# Reading a nanobody interface with holo-[acyl-carrier-protein] synthase

The target is holo-[acyl-carrier-protein] synthase from Actinomycetes: MTRLGVDVLGVDELSALLNRPWFRRFVYAEEEIATAADFGPTRAQEFLAGRFAGKEAVIKVLRLGVRAGVTPAQIAILRDPDGFPSVRLRGGAALRAAQLNIGAVHLSLAHKGNLVVAVAVATDAAEL

The starting binder is a nanobody: EVQLVESGGGLVQAGGSLRLSCVASGINSPVLILAWYRQPPGNERDWVATIWMWNDEVADSVKGRFTVSRDNAKNTLYLQMNSLEPEDTATYYCWDFDSGIWGQGTLVTVSS

A model of the two together, with the target as the first chain:
Amino acid sequence: MTRLGVDVLGVDELSALLNRPWFRRFVYAEEEIATAADFGPTRAQEFLAGRFAGKEAVIKVLRLGVRAGVTPAQIAILRDPDGFPSVRLRGGAALRAAQLNIGAVHLSLAHKGNLVVAVAVATDAAEL
Amino acid sequence: EVQLVESGGGLVQAGGSLRLSCVASGINSPVLILAWYRQPPGNERDWVATIWMWNDEVADSVKGRFTVSRDNAKNTLYLQMNSLEPEDTATYYCWDFDSGIWGQGTLVTVSS
């Protein structure tokens, strides 16, 4: 079974939320925050908005119920050796993927002007 | 300060419907980020449904029977509960992610 999730976000839509300490801790993995800290303010905002859109697309694929203990931070969007987004699921997000028999989630991001678009595709776990 | 007030609970026969409301005040976020939890008698609180940013989801145990929605203009979160079962008997609480504040709860009793 193939599952898709799409999210479209204006880069500036998160500005107020990104200033809230709970939002950053709840939404972002440590690796994502560390990467953003190496950027200037404009690039950091664009980066964090892109990661948020990616997480939203993955949340739709997983039908993830965000709650205490099950957070978007558990959807870590890292970089593979070629620099492309690579999704690593952790904690409650990983448990949800296993519940749905999802083996991998693939992600692509695109930017145009103020907009970011994220597309997530899930593939089933391989049979042995 | 954030305040959450639930309403709409009551006694209903199995198979019936109820609509719960949670009115939020003191919210300074542009988007309501709220959840429904329930506490059955003698048990811990269980997650029921979340409105997260532009997404919503319900617990698998109530999928197809419960729907969560919101009206940002009224700062109100709703829980539409259909095909109610005795196992749905609980106090239902609204919870705000940002502040961590709980409402006082509204009791739902489903009789067989």
């Amino acid at each position: 079974m193939t599952r898709l999730g799409v999210d479209v976000l204006g880069v500036d839509e998160l500005s107020a939320l990104l200033n809230r300490p709970w939002f950053r801790r709840f939404v972002y993995a440590e690796e994502e925050i560390a990467t953003a800290a190496d950027f200037g303010p404009t690039r950091a905002q664009e980066f964090l908005a892109g990661r948020f859109a990616g997480k939203e697309a993955v949340i739709k694929v997983l039908r993830l119920g965000v709650r205490a203990g099950v957070t978007p931070a558990q959807i870590a969007i890292l970089r593979d050796p070629d620099g492309f987004p690579s999704v690593r699921l952790r904690g409650g997000a990983a448990l949800r993927a296993a519940q749905l028999n999802i083996g991998a989630v693939h992600l692509s991001l695109a930017h145009k002007g103020n907009l970011v678009v994220a597309v997530a595709v899930a593939t089933d776990a391989a049979e042995l | 300060e954030v305040q959450l007030v639930e309403s709409g609970g009551g006694l209903v026969q199995a198979g019936g419907s109820l609509r719960l409301s949670c009115v939020a005040s003191g919210i300074n976020s542009p988007v309501l980020i709220l959840a429904w939890y329930r506490q059955p008698p003698g048990n811990e609180r269980d997650w029921v449904a979340t409105i997260w940013m532009w997404n919503d989801e319900v617990a698998d145990s109530v999928k197809g029977r419960f729907t969560v929605s919101r009206d940002n203009a009224k700062n109100t979160l709703y829980l539409q509960m259909n095909s109610l079962e005795p196992e749905d008997t609980a106090t239902y609480y609204c919870w705000d992610f940002d502040s961590g504040i709980w409402g006082q709860g509204t009791l739902v009793t489903v009789s067989s």

The site is largely helical. It offers a hydrophobic surface including Leu17, Trp22, Phe23, Phe26 and Phe52, charged residues such as Glu13, Arg20 and Glu56, and a loop from Arg63 to Ala68. The nanobody meets it with its framework and three binding loops, CDR1 to CDR3. Numbering is sequential along each chain, not by an antibody scheme. All structures and changes in binding described here are computed, with no measurement to confirm them.

## I33V and M53F

What happens with a smaller side chain in CDR1 and an aromatic ring in CDR2?

Result: The pair is predicted to boost binding. Binder Val33 gives up isoleucine's contact with target Trp22. Binder Phe53 keeps methionine's contacts with target Leu17 and Phe52 and adds Phe23, so the ring may fill this hydrophobic patch better. Both mutations are carried forward.

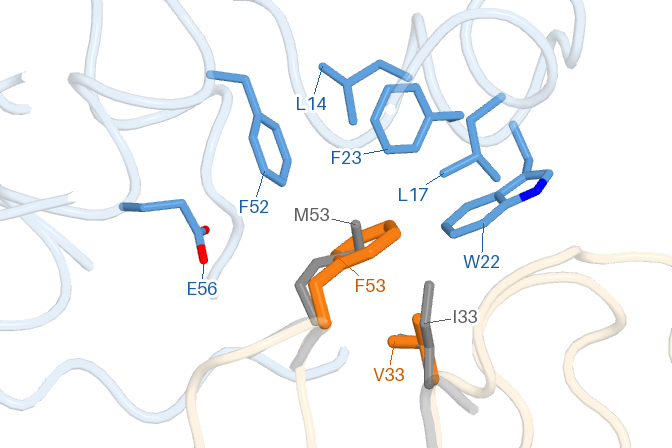
M53F and I33V near target Leu17, Trp22, Phe23 and Phe52, with old side chains gray, new ones orange and target residues blue. Here and below, any dashes link polar atoms that lie close in one sampled model; the discussion ignores those that don't recur across predictions.

## W52M and F97P

How does replacing aromatics in CDR2 and CDR3 compare?

Result: This candidate scores below the best design so far. Binder Met52 retains target Val66 and Pro72 but loses tryptophan's packing against Phe26 and Val27 and its hydrogen bond to Glu56. Binder Pro97 gains a backbone hydrogen bond to target Trp22 while losing Val66 and Arg67. Either mutation could be responsible.

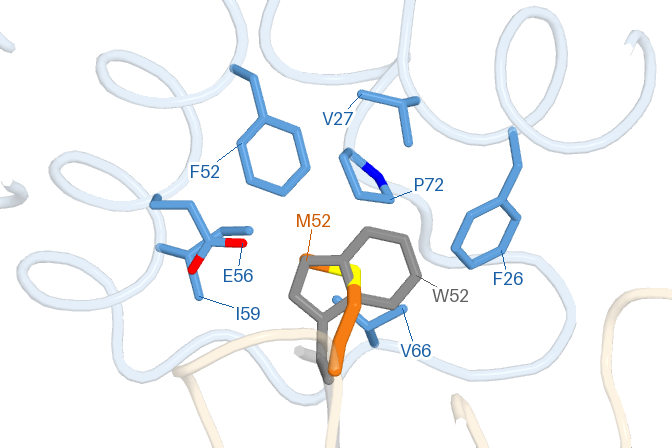
W52M beside target Phe26, Val27, Glu56, Val66 and Pro72.

## P30G and W52V

What about glycine in CDR1 with valine in CDR2?

Result: The predicted effect is strongly negative, and no reliable complex emerges. Binder Pro30 has no stable target contact to lose, though glycine could loosen its loop. Valine is much shorter than binder Trp52, which spans target Phe26, Val66 and Pro72. Both explanations remain conjecture.

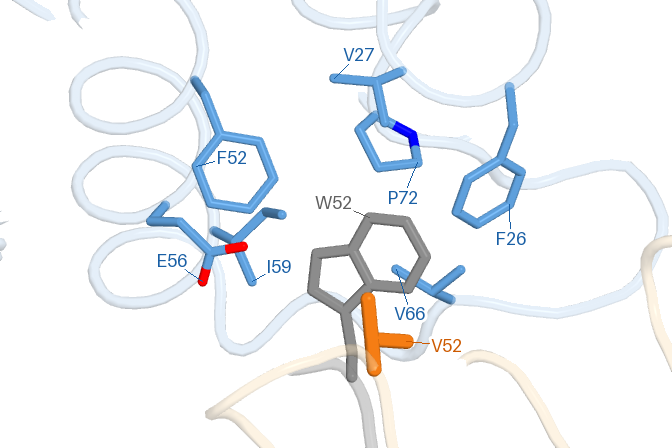
W52V with target Phe26, Val66 and Pro72.

## N28I and W52E

How does the binder respond to isoleucine in CDR1 and an acid in CDR2?

Result: It is far inferior by the score, and its placement is uncertain. In the best design so far, binder Asn28 makes a backbone hydrogen bond with target Arg20. Binder Glu52 would bring negative charge among hydrophobic residues and near target Glu56, plausibly a poor match.

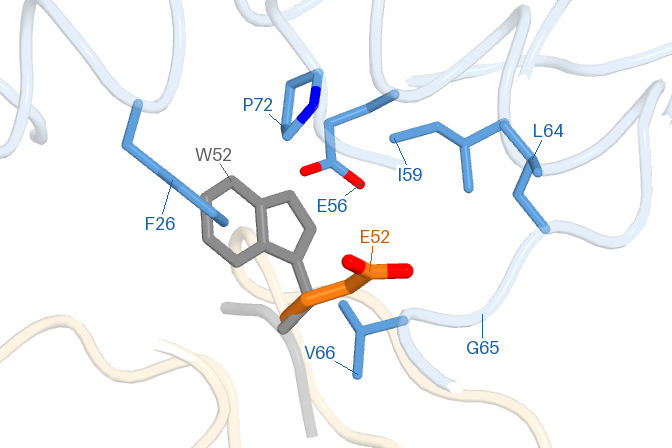
W52E near target Phe26, Glu56, Ile59 and Val66.

## N28Y and D98I

What follows from larger, less polar residues in CDR1 and CDR3?

Result: They are predicted to diminish binding sharply, leaving no trustworthy arrangement. Binder Asp98 forms a salt bridge with target Arg20 and a hydrogen bond to Trp22, and isoleucine's side chain can supply neither. Replacing binder Asn28, another partner of Arg20, may also contribute.

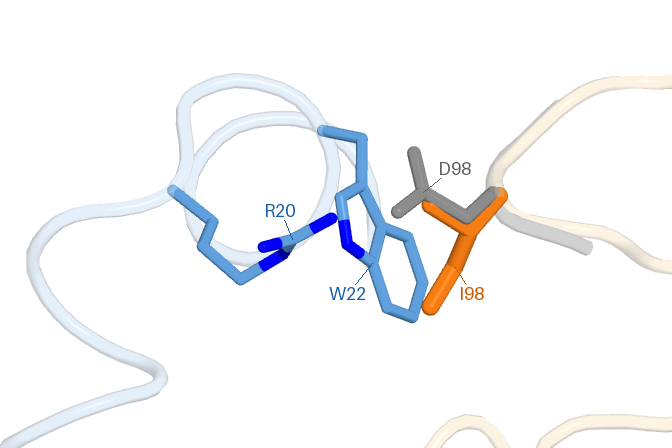
D98I laid onto the earlier design's pose, beside target Arg20 and Trp22.

## S29Y and F53S

What if CDR1 gains a ring while CDR2 loses one?

Result: The candidate scores far below the best design so far. Binder Tyr29 rests against target Arg20, which serine only grazes, but binder Ser53 abandons target Leu17, Phe23 and Phe52. Binder Asn28 and Trp52 also lose hydrogen bonds. The vacated hydrophobic patch is a likely cost.

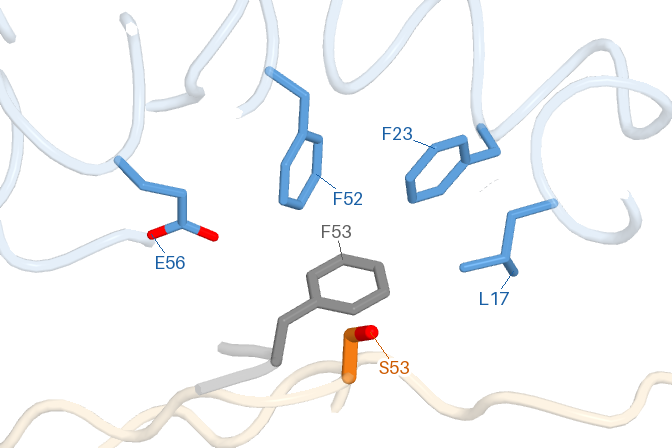
F53S facing target Leu17, Phe23 and Phe52.

## W54K and D98E

How do a lysine in CDR2 and a longer acid in CDR3 fare?

Result: This candidate is superior by the score. Binder position 54 trades packing on target Leu9 for a salt bridge with Glu13. Binder Glu98 preserves the bridge to target Arg20, though not the hydrogen bond to Trp22. Binder Pro30 replaces Asn28 as Arg20's backbone partner, Leu32 gains contacts, and Trp52 loses its hydrogen bond. The extra charge pair may help, and both mutations stay.

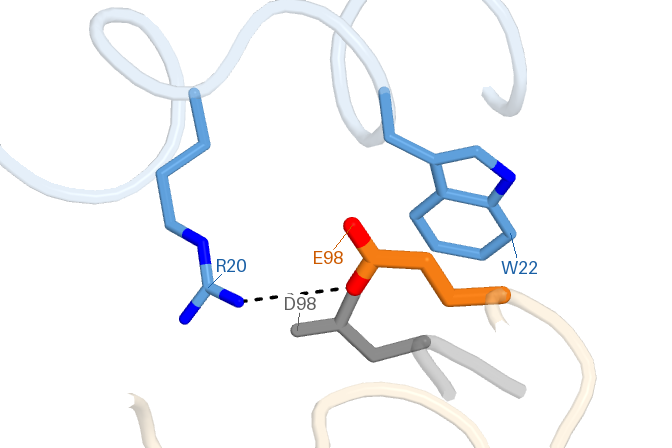
D98E beside target Arg20 and Trp22.

## L32I and E57H

Does it matter if CDR1 takes leucine's isomer and CDR2 takes histidine?

Result: The predicted effect is negative. Binder Leu32 contacts target Leu17, Arg20, Trp22 and Phe23, whereas Ile32 holds none steadily. Binder His57 keeps glutamate's hydrogen bond to the backbone of target Val66 and adds Gly65. The visible losses are in CDR1, where binder Pro30 also drops its hydrogen bond, suggesting that side-chain shape matters there.

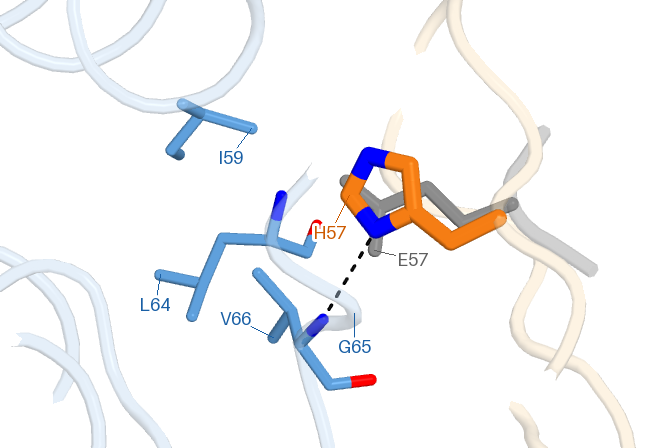
E57H along target Leu64, Gly65 and Val66.

## W52L and F97G

What comes of exchanging aromatics in CDR2 and CDR3 for leucine and glycine?

Result: The exchange is predicted to boost binding. Binder Leu52 keeps only target Val66 from tryptophan's broad footprint, and binder Gly97 merely brushes target Trp22. Binder Glu57 also lets go of Val66. However, binder Pro30 now lies against target Ala16 and Leu17, and binder Leu32 reaches target Phe26. Removing bulk may let CDR1 settle better, though the contacts do not fully explain the gain. Both mutations join the best design so far.

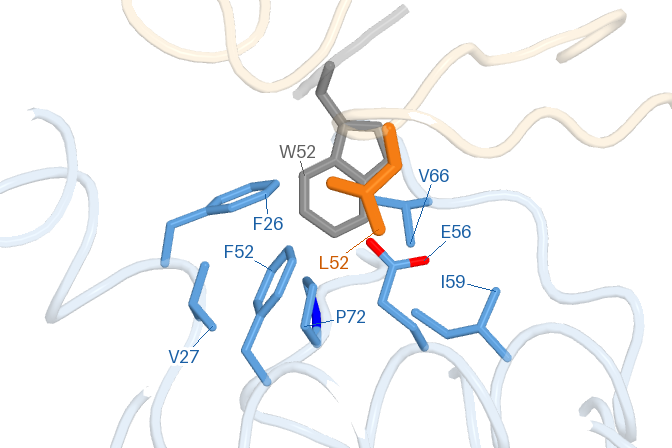
W52L among target Phe26, Phe52, Ile59, Val66 and Pro72.

## N28T and L32V

What do two branched residues in CDR1 do?

Result: The predicted effect is roughly neutral, and neither is kept. Binder Thr28 leans on target Arg20 more than asparagine does. Binder Val32 loses target Leu17 and Phe52 but holds Trp22, Phe23 and Phe26. Unlike Ile32 in an earlier design, it stays engaged, so branching near the backbone is not itself prohibitive.

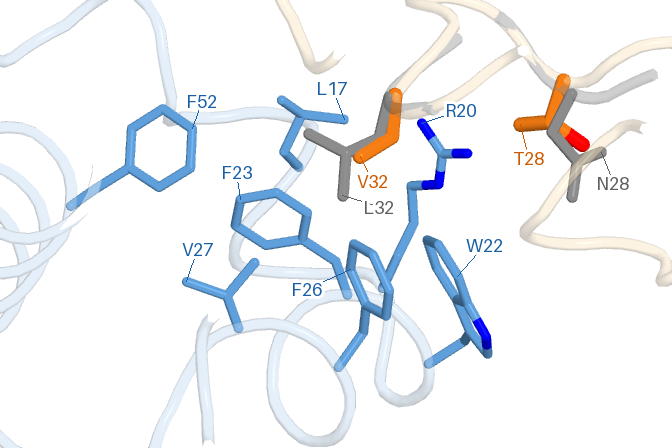
L32V and N28T near target Leu17, Arg20, Trp22, Phe23 and Phe26.

## T50F and W95V

What if CDR2 gains an aromatic and CDR3 gives one up?

Result: The pair is predicted to diminish binding greatly. Binder Phe50 touches target Gly65 and Val66 but lacks the hydroxyl that lets threonine bond to Val66's backbone. Binder Val95 loses tryptophan's packing on target Arg67 and Ala68. Both changes plausibly loosen the hold on this loop, and CDR1 sheds contacts too.

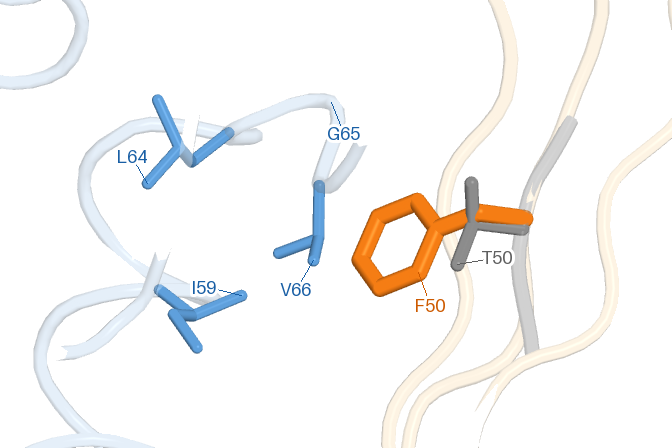
T50F beside target Gly65 and Val66.

## K54P and E98Y

How does the design fare with proline in CDR2 and tyrosine in CDR3?

Result: It scores far below the best design so far, without a dependable model of the complex. Binder Lys54 pairs with target Glu13, and binder Glu98 with target Arg20. Neither replacement can form a salt bridge, a likely cost, and proline may also distort CDR2.

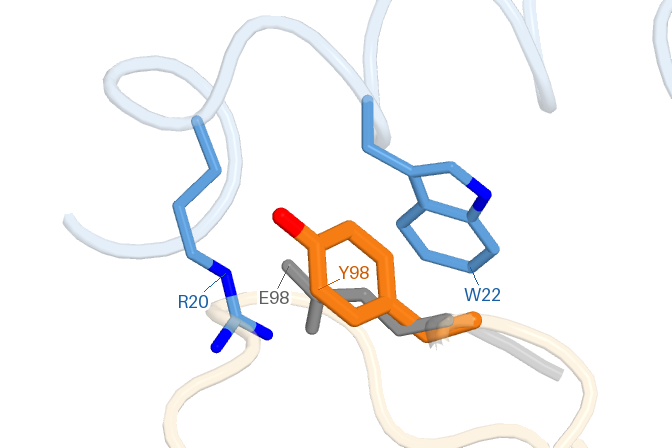
E98Y laid onto the earlier design's pose, near target Arg20 and Trp22.

## P30S and E57G

What happens with serine in CDR1 and glycine in CDR2?

Result: The predicted effect is heavily negative. Binder Ser30 barely reaches target Leu17, losing proline's packing on Ala16 and backbone hydrogen bond to Arg20. Binder Gly57 loses glutamate's contacts with target Arg63 and Leu64. Binder Leu32 also withdraws from part of its patch, suggesting that proline's rigidity helps position CDR1.

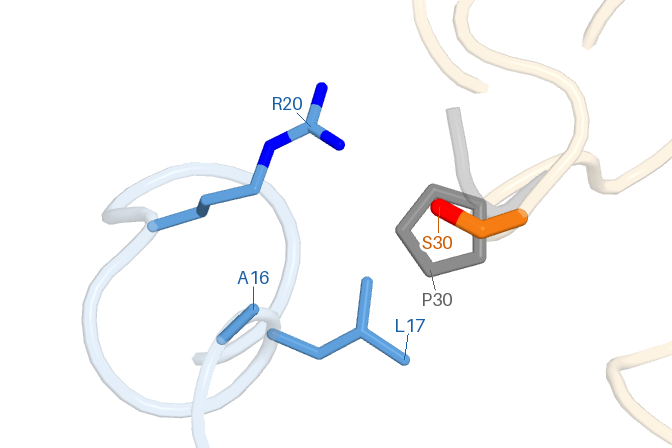
P30S beside target Ala16, Leu17 and Arg20.

## L32E and E98K

What about an acid in CDR1 and a base in CDR3?

Result: This candidate is much inferior by the score. Binder Glu32 retains only target Trp22 from leucine's hydrophobic contacts. Binder Lys98 still touches Trp22 but loses the salt bridge to target Arg20, whose charge it now shares. Both charges appear ill suited to their surroundings.

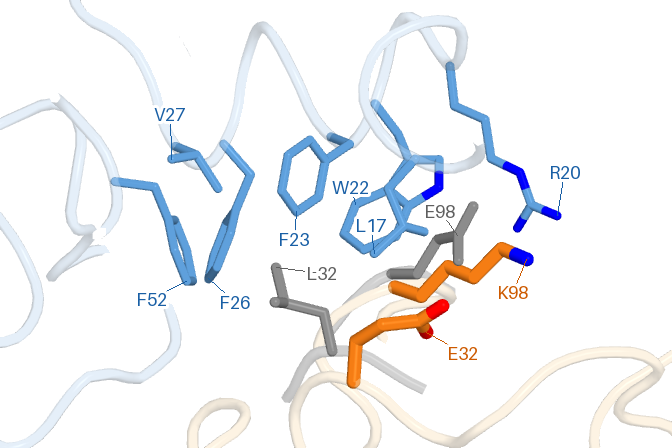
L32E and E98K near target Leu17, Arg20, Trp22, Phe23 and Phe26.

## L52R and G97S

How do arginine in CDR2 and serine in CDR3 compare?

Result: They are predicted to diminish binding substantially. Yet binder Arg52 keeps target Val66 and adds Ile59 and a salt bridge with Glu56, while binder Ser97 packs more firmly than glycine on target Trp22. The cost may lie elsewhere: binder Leu32 leaves target Phe26 and Phe52, and binder Pro30 leaves target Ala16.

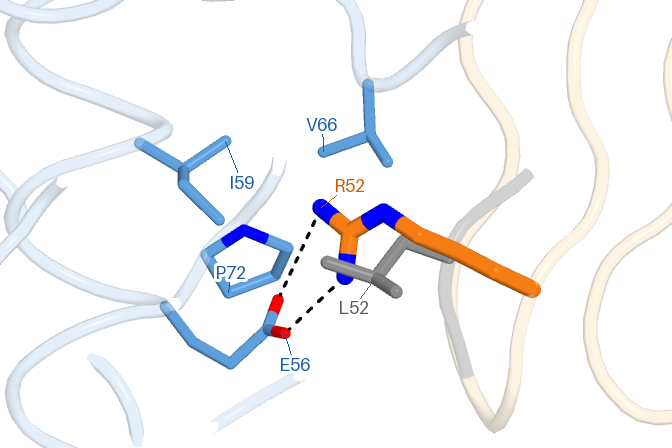
L52R with target Glu56, Ile59 and Val66.

## N28Q and S29D

What does changing neighboring polar residues in CDR1 do?

Result: The candidate scores about level with the best design so far and is set aside. Both binder positions only skim target Arg20, before and after. Asp29 forms no salt bridge despite its opposite charge, consistent with a peripheral location.

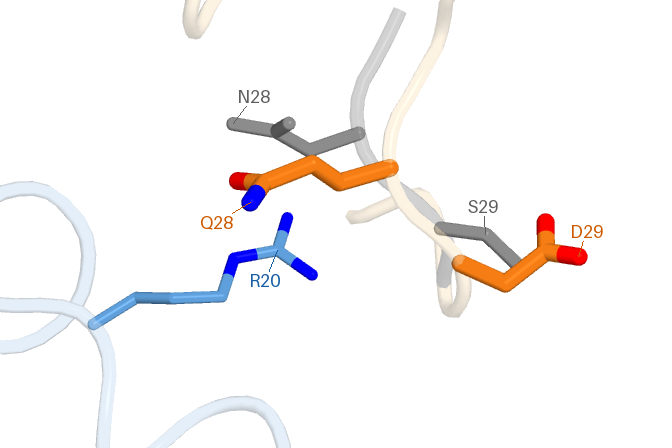
N28Q and S29D near target Arg20.

## L52E and F53D

What is the effect of adjacent acids in CDR2?

Result: They are predicted to diminish binding severely, and no convincing pose is found. Binder Leu52 contacts target Val66, while binder Phe53 covers target Leu9, Leu14, Leu17 and Phe52. Acids would probably be costly to bury there and could repel target Glu13 and Glu56.

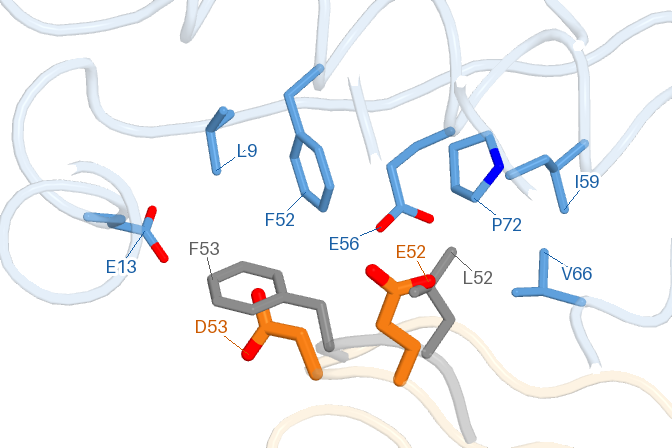
L52E and F53D laid onto the earlier design's pose, near target Leu9, Glu13, Phe52, Glu56 and Val66.

## The final design

The best design overall carries I33V, W52L, M53F, W54K, F97G and D98E: EVQLVESGGGLVQAGGSLRLSCVASGINSPVLVLAWYRQPPGNERDWVATILFKNDEVADSVKGRFTVSRDNAKNTLYLQMNSLEPEDTATYYCWDGESGIWGQGTLVTVSS

It scores far above the start, with a confidently modelled interface.

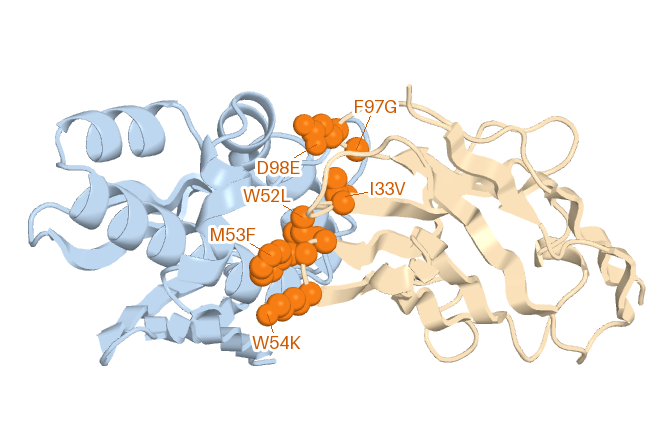
The final complex, with the target pale blue, the binder pale orange and side chains differing from the start as orange spheres.

## What this target wants

Because mutations come in pairs, individual preferences are inferences. The predictions favor hydrophobic binder residues over the target's helices: Phe53 against Leu9, Leu14, Leu17 and Phe52, and Leu32 against Leu17, Trp22, Phe23 and Phe26, supported by binder Pro30 and Val33. They also favor complementary charges, with binder Lys54 at target Glu13 and an acid at binder position 98 facing target Arg20.

Along the target's Arg63 to Ala68 loop, the favored design retains binder Thr50 and Tyr37 for backbone hydrogen bonds, and Trp47, Glu57 and Trp95 for packing. Binder Asp60 pairs with target Arg63 and Arg96. Leucine at binder position 52 is favored together with glycine at 97, while positions 28 and 29 tolerate modest polar changes.

The predictions argue against charge at binder positions 32 and 52, small polar residues at 53, and losing the acid at 98. They also discourage adding local contacts at the expense of CDR1's fit against the target's hydrophobic surface.